Researcher: The target is a DUF1934 domain-containing protein from Bacillaceae, possibly just one domain of it: MKENRMPVDISIRTTIRDGKQREKHSMDASGEVLWRGGLMVLRFQEPREEEEARTTQTIQLRDGNLSVRRSGAIAMNQRFVEGIKTEGTYHSVYGPMAMETDTEKVNYEWNEEQGKGIITLVYVLTLQGSVTGTYNMKVTFEEVAQ

The starting design is a 67-residue minibinder: ELTFEQLFAMIEAAADFGYLVLYKIARRVIRYAVKNGFSKEEIEELLELAEEYIEEFRRRRRRRRRQ

Co-folded model of the target and the binder:
Amino acid sequence: MKENRMPVDISIRTTIRDGKQREKHSMDASGEVLWRGGLMVLRFQEPREEEEARTTQTIQLRDGNLSVRRSGAIAMNQRFVEGIKTEGTYHSVYGPMAMETDTEKVNYEWNEEQGKGIITLVYVLTLQGSVTGTYNMKVTFEEVAQ
Amino acid sequence: ELTFEQLFAMIEAAADFGYLVLYKIARRVIRYAVKNGFSKEEIEELLELAEEYIEEFRRRRRRRRRQ
């Protein structure tokens, strides 16, 4: 396969748990996926109700490790490496904050027949020294019919 | 030690992650501000910010139930 780039519909479903409390989030977007060698890149704009707040999300997967970068109104970087606590930064207009990500699971599956990919992440996020919860995130992307 | 600006930023960032995160972080921010002698005006500003985001999340839930 040469450069393999295609438009996709993206669905992100996240469950956040803190003790017995839980919260669910969903996001749907349109974007593209690119495969080059052992690298997979998923890129999309986050839907925002306040339209001046454009944020582009870039998800990269290589060798079972995943990184997320958000750029625009929000600037953020986060790495996910199973069994390893990684450092990142969240930048808001009010200043930088340290992120720590303790990753339990990174999984990626691609179904060639359906043109569908699924990423599963399980991790604990600490923001500026405060544990925010355990996150179970599922990212689904699917080829747009042509 | 955390500044007022950093505490403010923590509440803003927590709201980006969700209602549960916002609630937890806002409580810790307020507790920190009280313990470390921030002014009544500063603490009130932090509370007002958190309450604004909490109300926005509650409005979003009401809209989703109707749809």

How does it sit?

Modeller: All structures and binding changes here are computed, and none is confirmed by measurement. The binder's first helix lies against target Tyr90, Tyr94 and Met97, with binder Asp16 forming a salt bridge to target Arg70. The second helix meets the target's strands around Ile16, Asp18 and Thr132. Near the turn between these helices, binder Phe17, Tyr19 and Leu20 make backbone hydrogen bonds to target His25 and Glu23.

Researcher: The first round pairs Lys24Phe with Arg60Tyr. Binder Lys24, in the second helix, forms a salt bridge with target Asp18 and a hydrogen bond to the backbone of target Val131. Binder Arg60, in the third, has no lasting contact. What happens to affinity?

Modeller: Predicted affinity falls sharply, so the starting design remains the reference, our best so far. The variant cannot be placed reliably, leaving no contacts to interpret. Position 24 is the likelier culprit, being at the interface, but neither mutation is isolated.

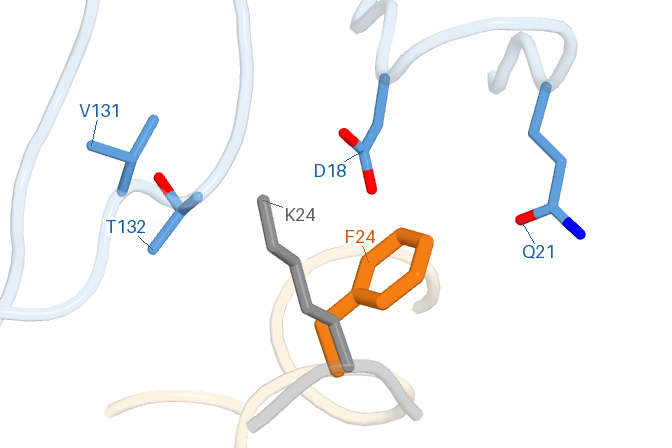
Lys24Phe, with the old side chain gray, the new one orange, and target Asp18, Gln21, Val131 and Thr132 blue. These views use one predicted model apiece and draw its polar contacts as dashes; the text goes by what most predictions agree on, which may be fewer bonds.

Researcher: Binder Gly18, in the turn, only grazes target Glu23 and His25. Does Gly18Asn damage the interface?

Modeller: Yes, binding is predicted to suffer. The asparagine touches target Ile16 and hydrogen-bonds to target Tyr135, but binder Tyr19 and Leu20 lose their backbone bonds to target Glu23. Glycine may permit a turn shape that keeps those bonds aligned.

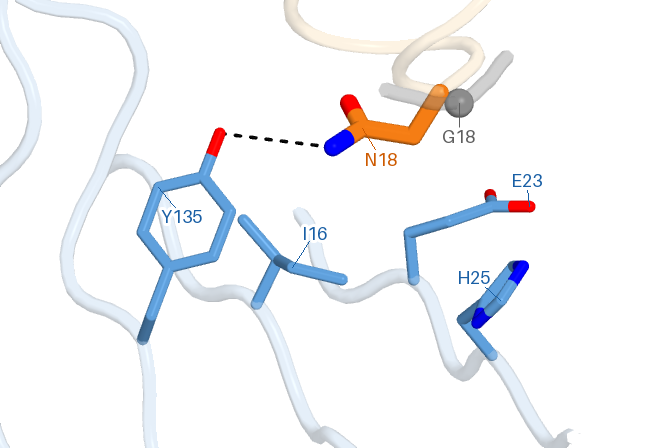
Gly18Asn beside target Ile16, Glu23, His25 and Tyr135.

Researcher: Does Lys24Met alone, removing the charge that pairs with target Asp18, make a weaker binder?

Modeller: Not weaker in the predictions, just equivalent, so it isn't kept. Methionine rests against target Asp18 and Thr132, and binder Ile25 also settles against that threonine. Added packing may offset the lost polar bonds.

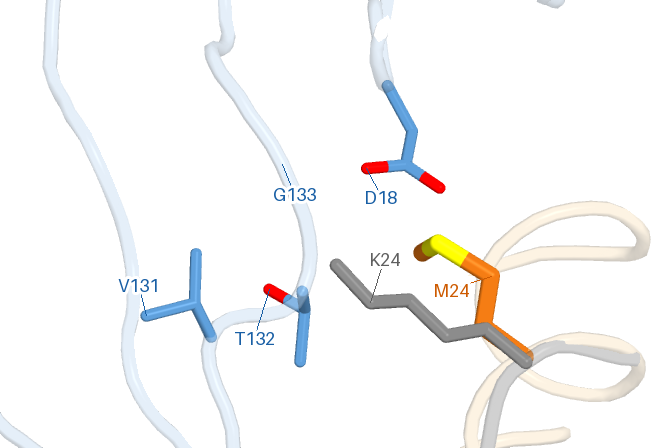
Lys24Met with target Asp18, Val131, Thr132 and Gly133.

Researcher: Lys24Gln replaces the same lysine, together with Arg28Phe, where the binder's arginine leans on target Ser130. What happens to affinity?

Modeller: Computed affinity falls. Glutamine still touches target Asp18 but makes neither of lysine's polar bonds, and phenylalanine scarcely reaches target Ser130. Glutamine may compensate less well than methionine, though either mutation could be responsible.

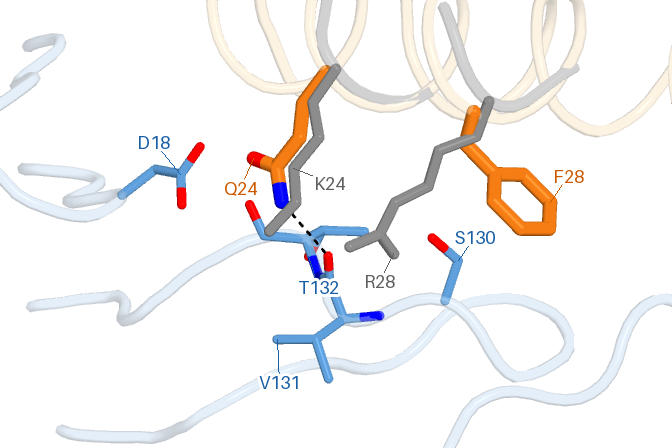
Lys24Gln and Arg28Phe near target Asp18, Ser130, Val131 and Thr132.

Researcher: Glu1, at the binder's tip, has no persistent target contact. Does Glu1Gly harm the interface?

Modeller: No, predicted binding holds. Glycine makes no steady contact either, which probably explains the indifference. The reference is unchanged.

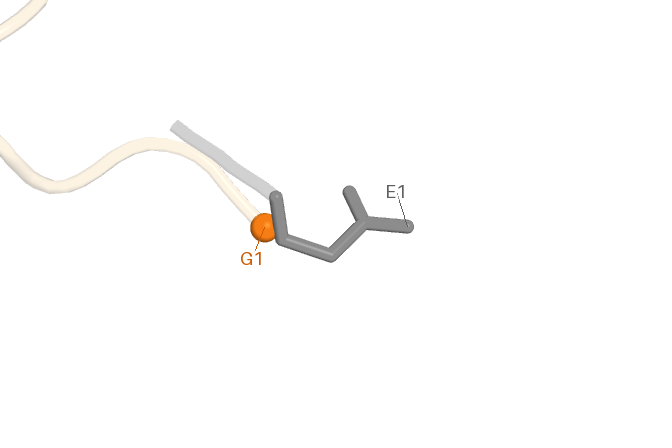
Glu1Gly, with no target residue close enough to draw.

Researcher: Binder Ile25, in the second helix, just brushes target Ser130 and Thr132. Does Ile25Thr weaken the binder?

Modeller: Yes, it is modelled as weaker. Threonine keeps no stable contact with the target. The larger, nonpolar isoleucine may supply useful marginal packing or support the helix better, but such light contacts don't settle the cause.

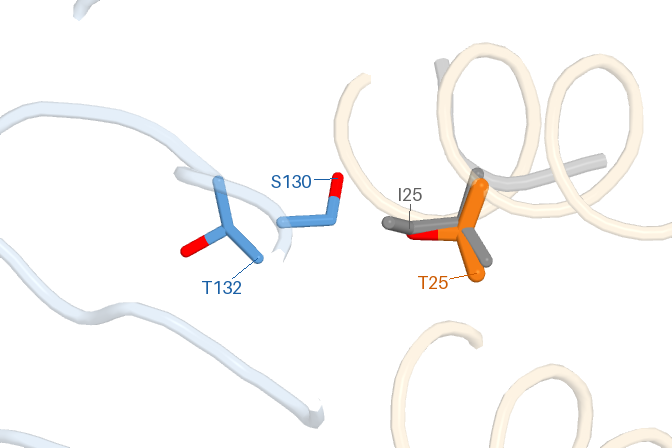
Ile25Thr opposite target Ser130 and Thr132.

Researcher: Binder Leu20 lies along target Gln21, Arg22 and Glu23. What does Leu20Phe do to affinity?

Modeller: Predicted affinity holds steady, and leucine stays. Phenylalanine contacts target Gln21 and Glu23 and keeps the backbone bond to the latter. The ring seems to fit without finding new partners.

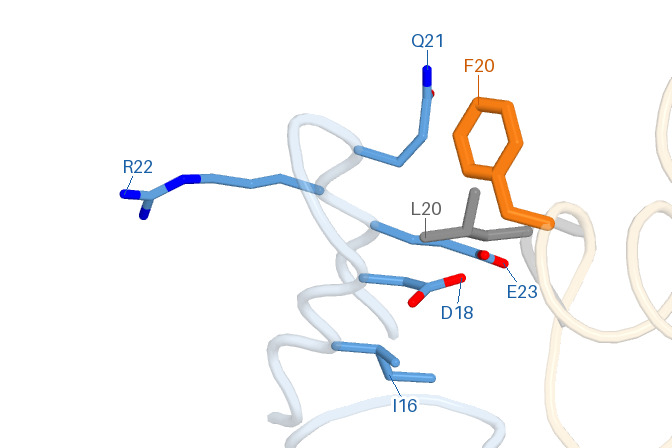
Leu20Phe among target Ile16, Asp18, Gln21, Arg22 and Glu23.

Researcher: Does Arg28Leu alone, replacing the arginine against target Ser130, damage the interface?

Modeller: No, binding is expected to hold, with no gain to carry forward. Leucine hardly meets that serine, suggesting the original contact contributes little.

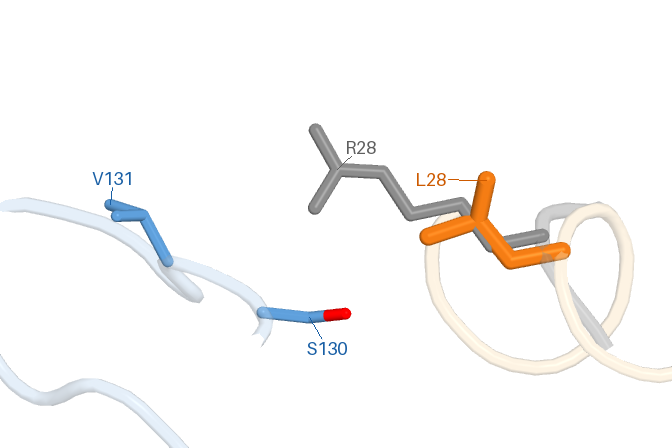
Arg28Leu near target Ser130 and Val131.

Researcher: Binder Glu12, in the first helix, rests on Tyr94 in a target loop. Is the binder weaker with Glu12Met?

Modeller: It is predicted to be equivalent, so the reference stands. Methionine lies against the same tyrosine, so the charge appears dispensable.

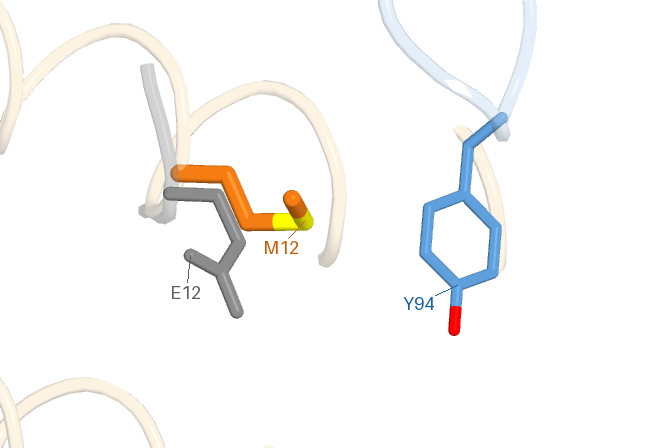
Glu12Met against target Tyr94.

Researcher: This round combines Gly18Arg, at the turn skimming target Glu23 and His25, with Leu20Trp, where leucine follows target Gln21 through Glu23. What happens to affinity?

Modeller: Computed affinity drops steeply, and no dependable bound arrangement emerges. Two bulky residues might crowd the turn against the target strand, but there are no contacts to confirm that or divide the blame.

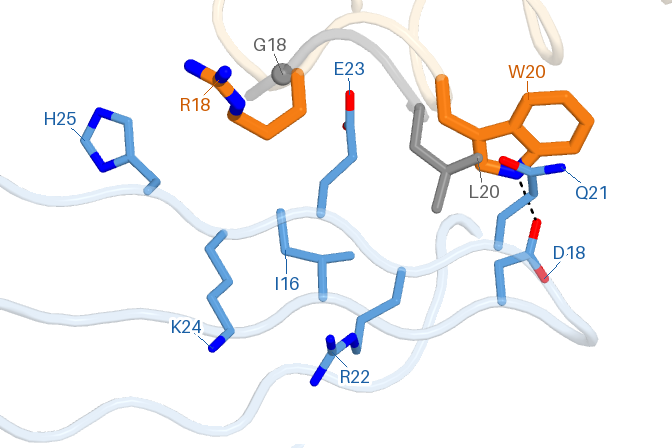
Gly18Arg and Leu20Trp with target Ile16, Asp18 and Gln21 through His25.

Researcher: Back at the binder's glutamate on target Tyr94, does Glu12Val damage the interface?

Modeller: No, it benefits predicted binding, and this design becomes the reference. Valine keeps the tyrosine contact, while binder Ile25 gains packing against target Thr132. Since methionine brings no gain, removing the charge seems insufficient. A compact, branched side chain may suit the ring better.

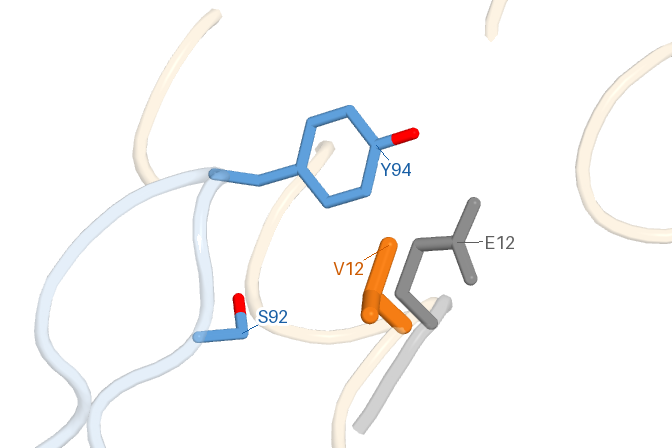
Glu12Val beside target Ser92 and Tyr94.

Researcher: In this reference, binder Phe17 nestles against target Tyr90, Met99, Leu125 and Leu127. Does Phe17Gln make a weaker binder?

Modeller: Not weaker, just comparable in the predictions, and it isn't adopted. Glutamine retains the contact with target Leu125 and the backbone bond to target His25, and adds a hydrogen bond to target Tyr135. That bond may repay the lost packing.

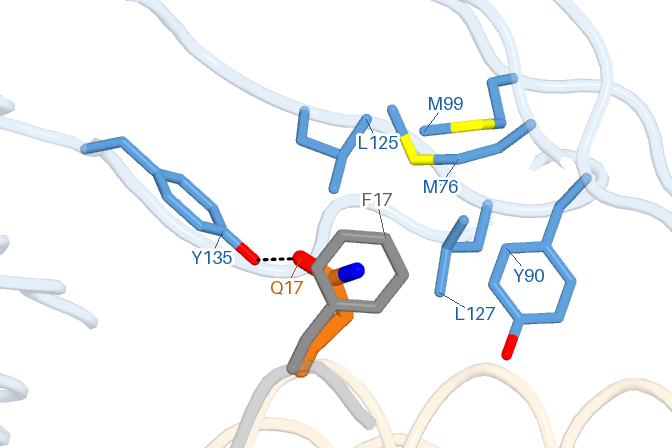
Phe17Gln among target Tyr90, Met99, Leu125, Leu127 and Tyr135.

Researcher: And what happens to affinity when Phe17Asn takes the ring out of that same hydrophobic patch?

Modeller: Modelled affinity holds steady again, and phenylalanine stays. Asparagine loses the packing and the backbone bond but also hydrogen-bonds to target Tyr135. The site apparently accepts either nonpolar packing or a polar link.

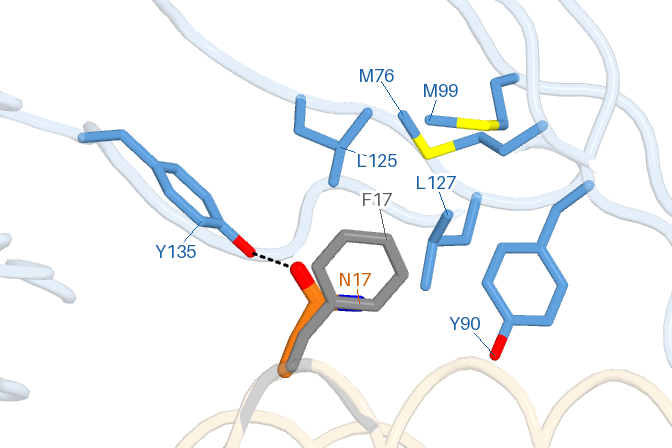
Phe17Asn among target Tyr90, Met99, Leu125, Leu127 and Tyr135.

Researcher: Ala9His comes with Leu20Gln. The binder's alanine, in the first helix, touches target Tyr94, and its leucine lines target Gln21 through Glu23. Does the pair hurt the interface?

Modeller: Yes, predicted binding suffers. Yet histidine hydrogen-bonds to target Ser92 and the backbone of target Gly95, and glutamine to the backbone of target Ile16, Arg22 and Glu23. These contacts don't explain the decline. Stripping water from polar groups may cost more than the bonds return, at either position.

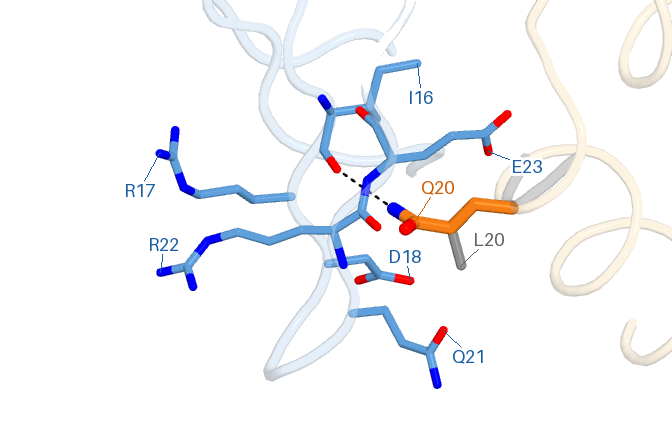
Leu20Gln with target Ile16 through Asp18 and Gln21 through Glu23.

Researcher: Phe8Leu comes with Leu20Met. The binder's phenylalanine, also in the first helix, sits against target Tyr94, and its Leu20 again lines target Gln21 through Glu23. Is this a weaker binder?

Modeller: Stronger, in fact, by prediction, so both mutations join Val12 in the reference. Binder Leu8 keeps the tyrosine contact. Methionine preserves the old contacts at position 20 and also reaches target Ile16 and Asp18. Its flexible, nonpolar chain may follow the strands better, although neither mutation can be credited alone.

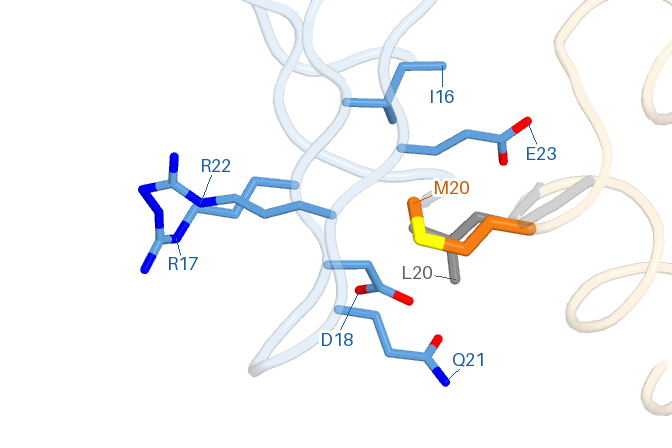
Leu20Met with target Ile16 through Asp18 and Gln21 through Glu23.

Researcher: Binder Glu5, early in the first helix, has only glancing contact with target Tyr94. What happens to affinity with Glu5Gly?

Modeller: Expected affinity is about the same, so the reference stays. Glycine is similarly peripheral, suggesting this side chain adds little.

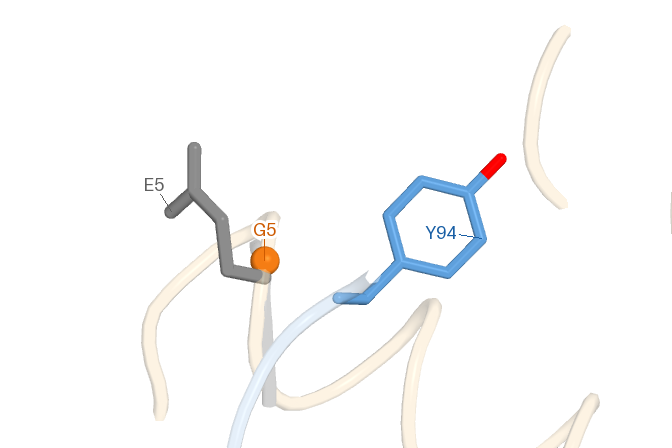
Glu5Gly near target Tyr94.

Researcher: Binder Ala13, further along that helix, tucks against target Tyr90 and Met97. Does Ala13Gln damage the interface?

Modeller: Yes, predicted binding suffers badly. Glutamine keeps those partners, touches target Tyr94 and hydrogen-bonds to target Ser92. However, binder Leu2, Leu8 and Met10 lose contact with target Gln128, Tyr94 and Met97, respectively. The longer side chain probably wedges the helix away.

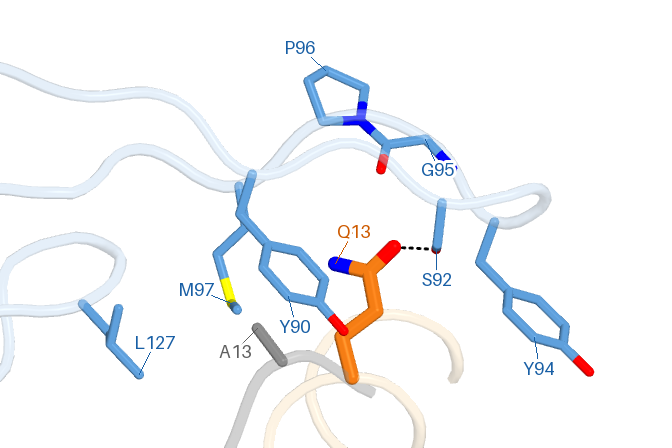
Ala13Gln among target Tyr90, Ser92, Tyr94 and Met97.

Researcher: Which design is best overall?

Modeller: The one carrying Phe8Leu, Glu12Val and Leu20Met. It is predicted to bind far better than the start, with a confidently modelled interface. Its sequence is: ELTFEQLLAMIVAAADFGYMVLYKIARRVIRYAVKNGFSKEEIEELLELAEEYIEEFRRRRRRRRRQ

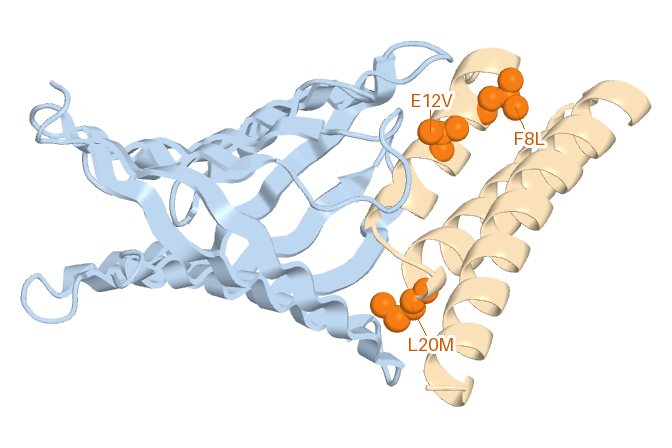
The final complex, with the target pale blue, the binder pale orange, and the side chains changed by Phe8Leu, Glu12Val and Leu20Met as orange spheres.

Researcher: What does this target want from a binder?

Modeller: The predictions favor a compact, nonpolar face on the first helix against target Tyr90, Tyr94 and Met97, with valine at binder position 12 and alanine at 13. They also favor leucine at 8 together with methionine at 20, isoleucine at 25, and glycine at 18, with the neighboring backbone bonds to target Glu23 intact. Binder position 17 accepts phenylalanine or an amide that reaches target Tyr135, and 24 accepts lysine or methionine. Binder Met10, Asp16, Tyr19 and Val21 also carry the interface, though no mutation tests them.

The predictions argue against glutamine at binder position 13, asparagine at 18 and threonine at 25. They also disfavor bulky residues at 18 and 20 together, polar ones at 9 and 20 together, and the pairs containing phenylalanine or glutamine at 24. Extra hydrogen bonds alone are a poor guide here, since several variants gain them and still lose predicted affinity.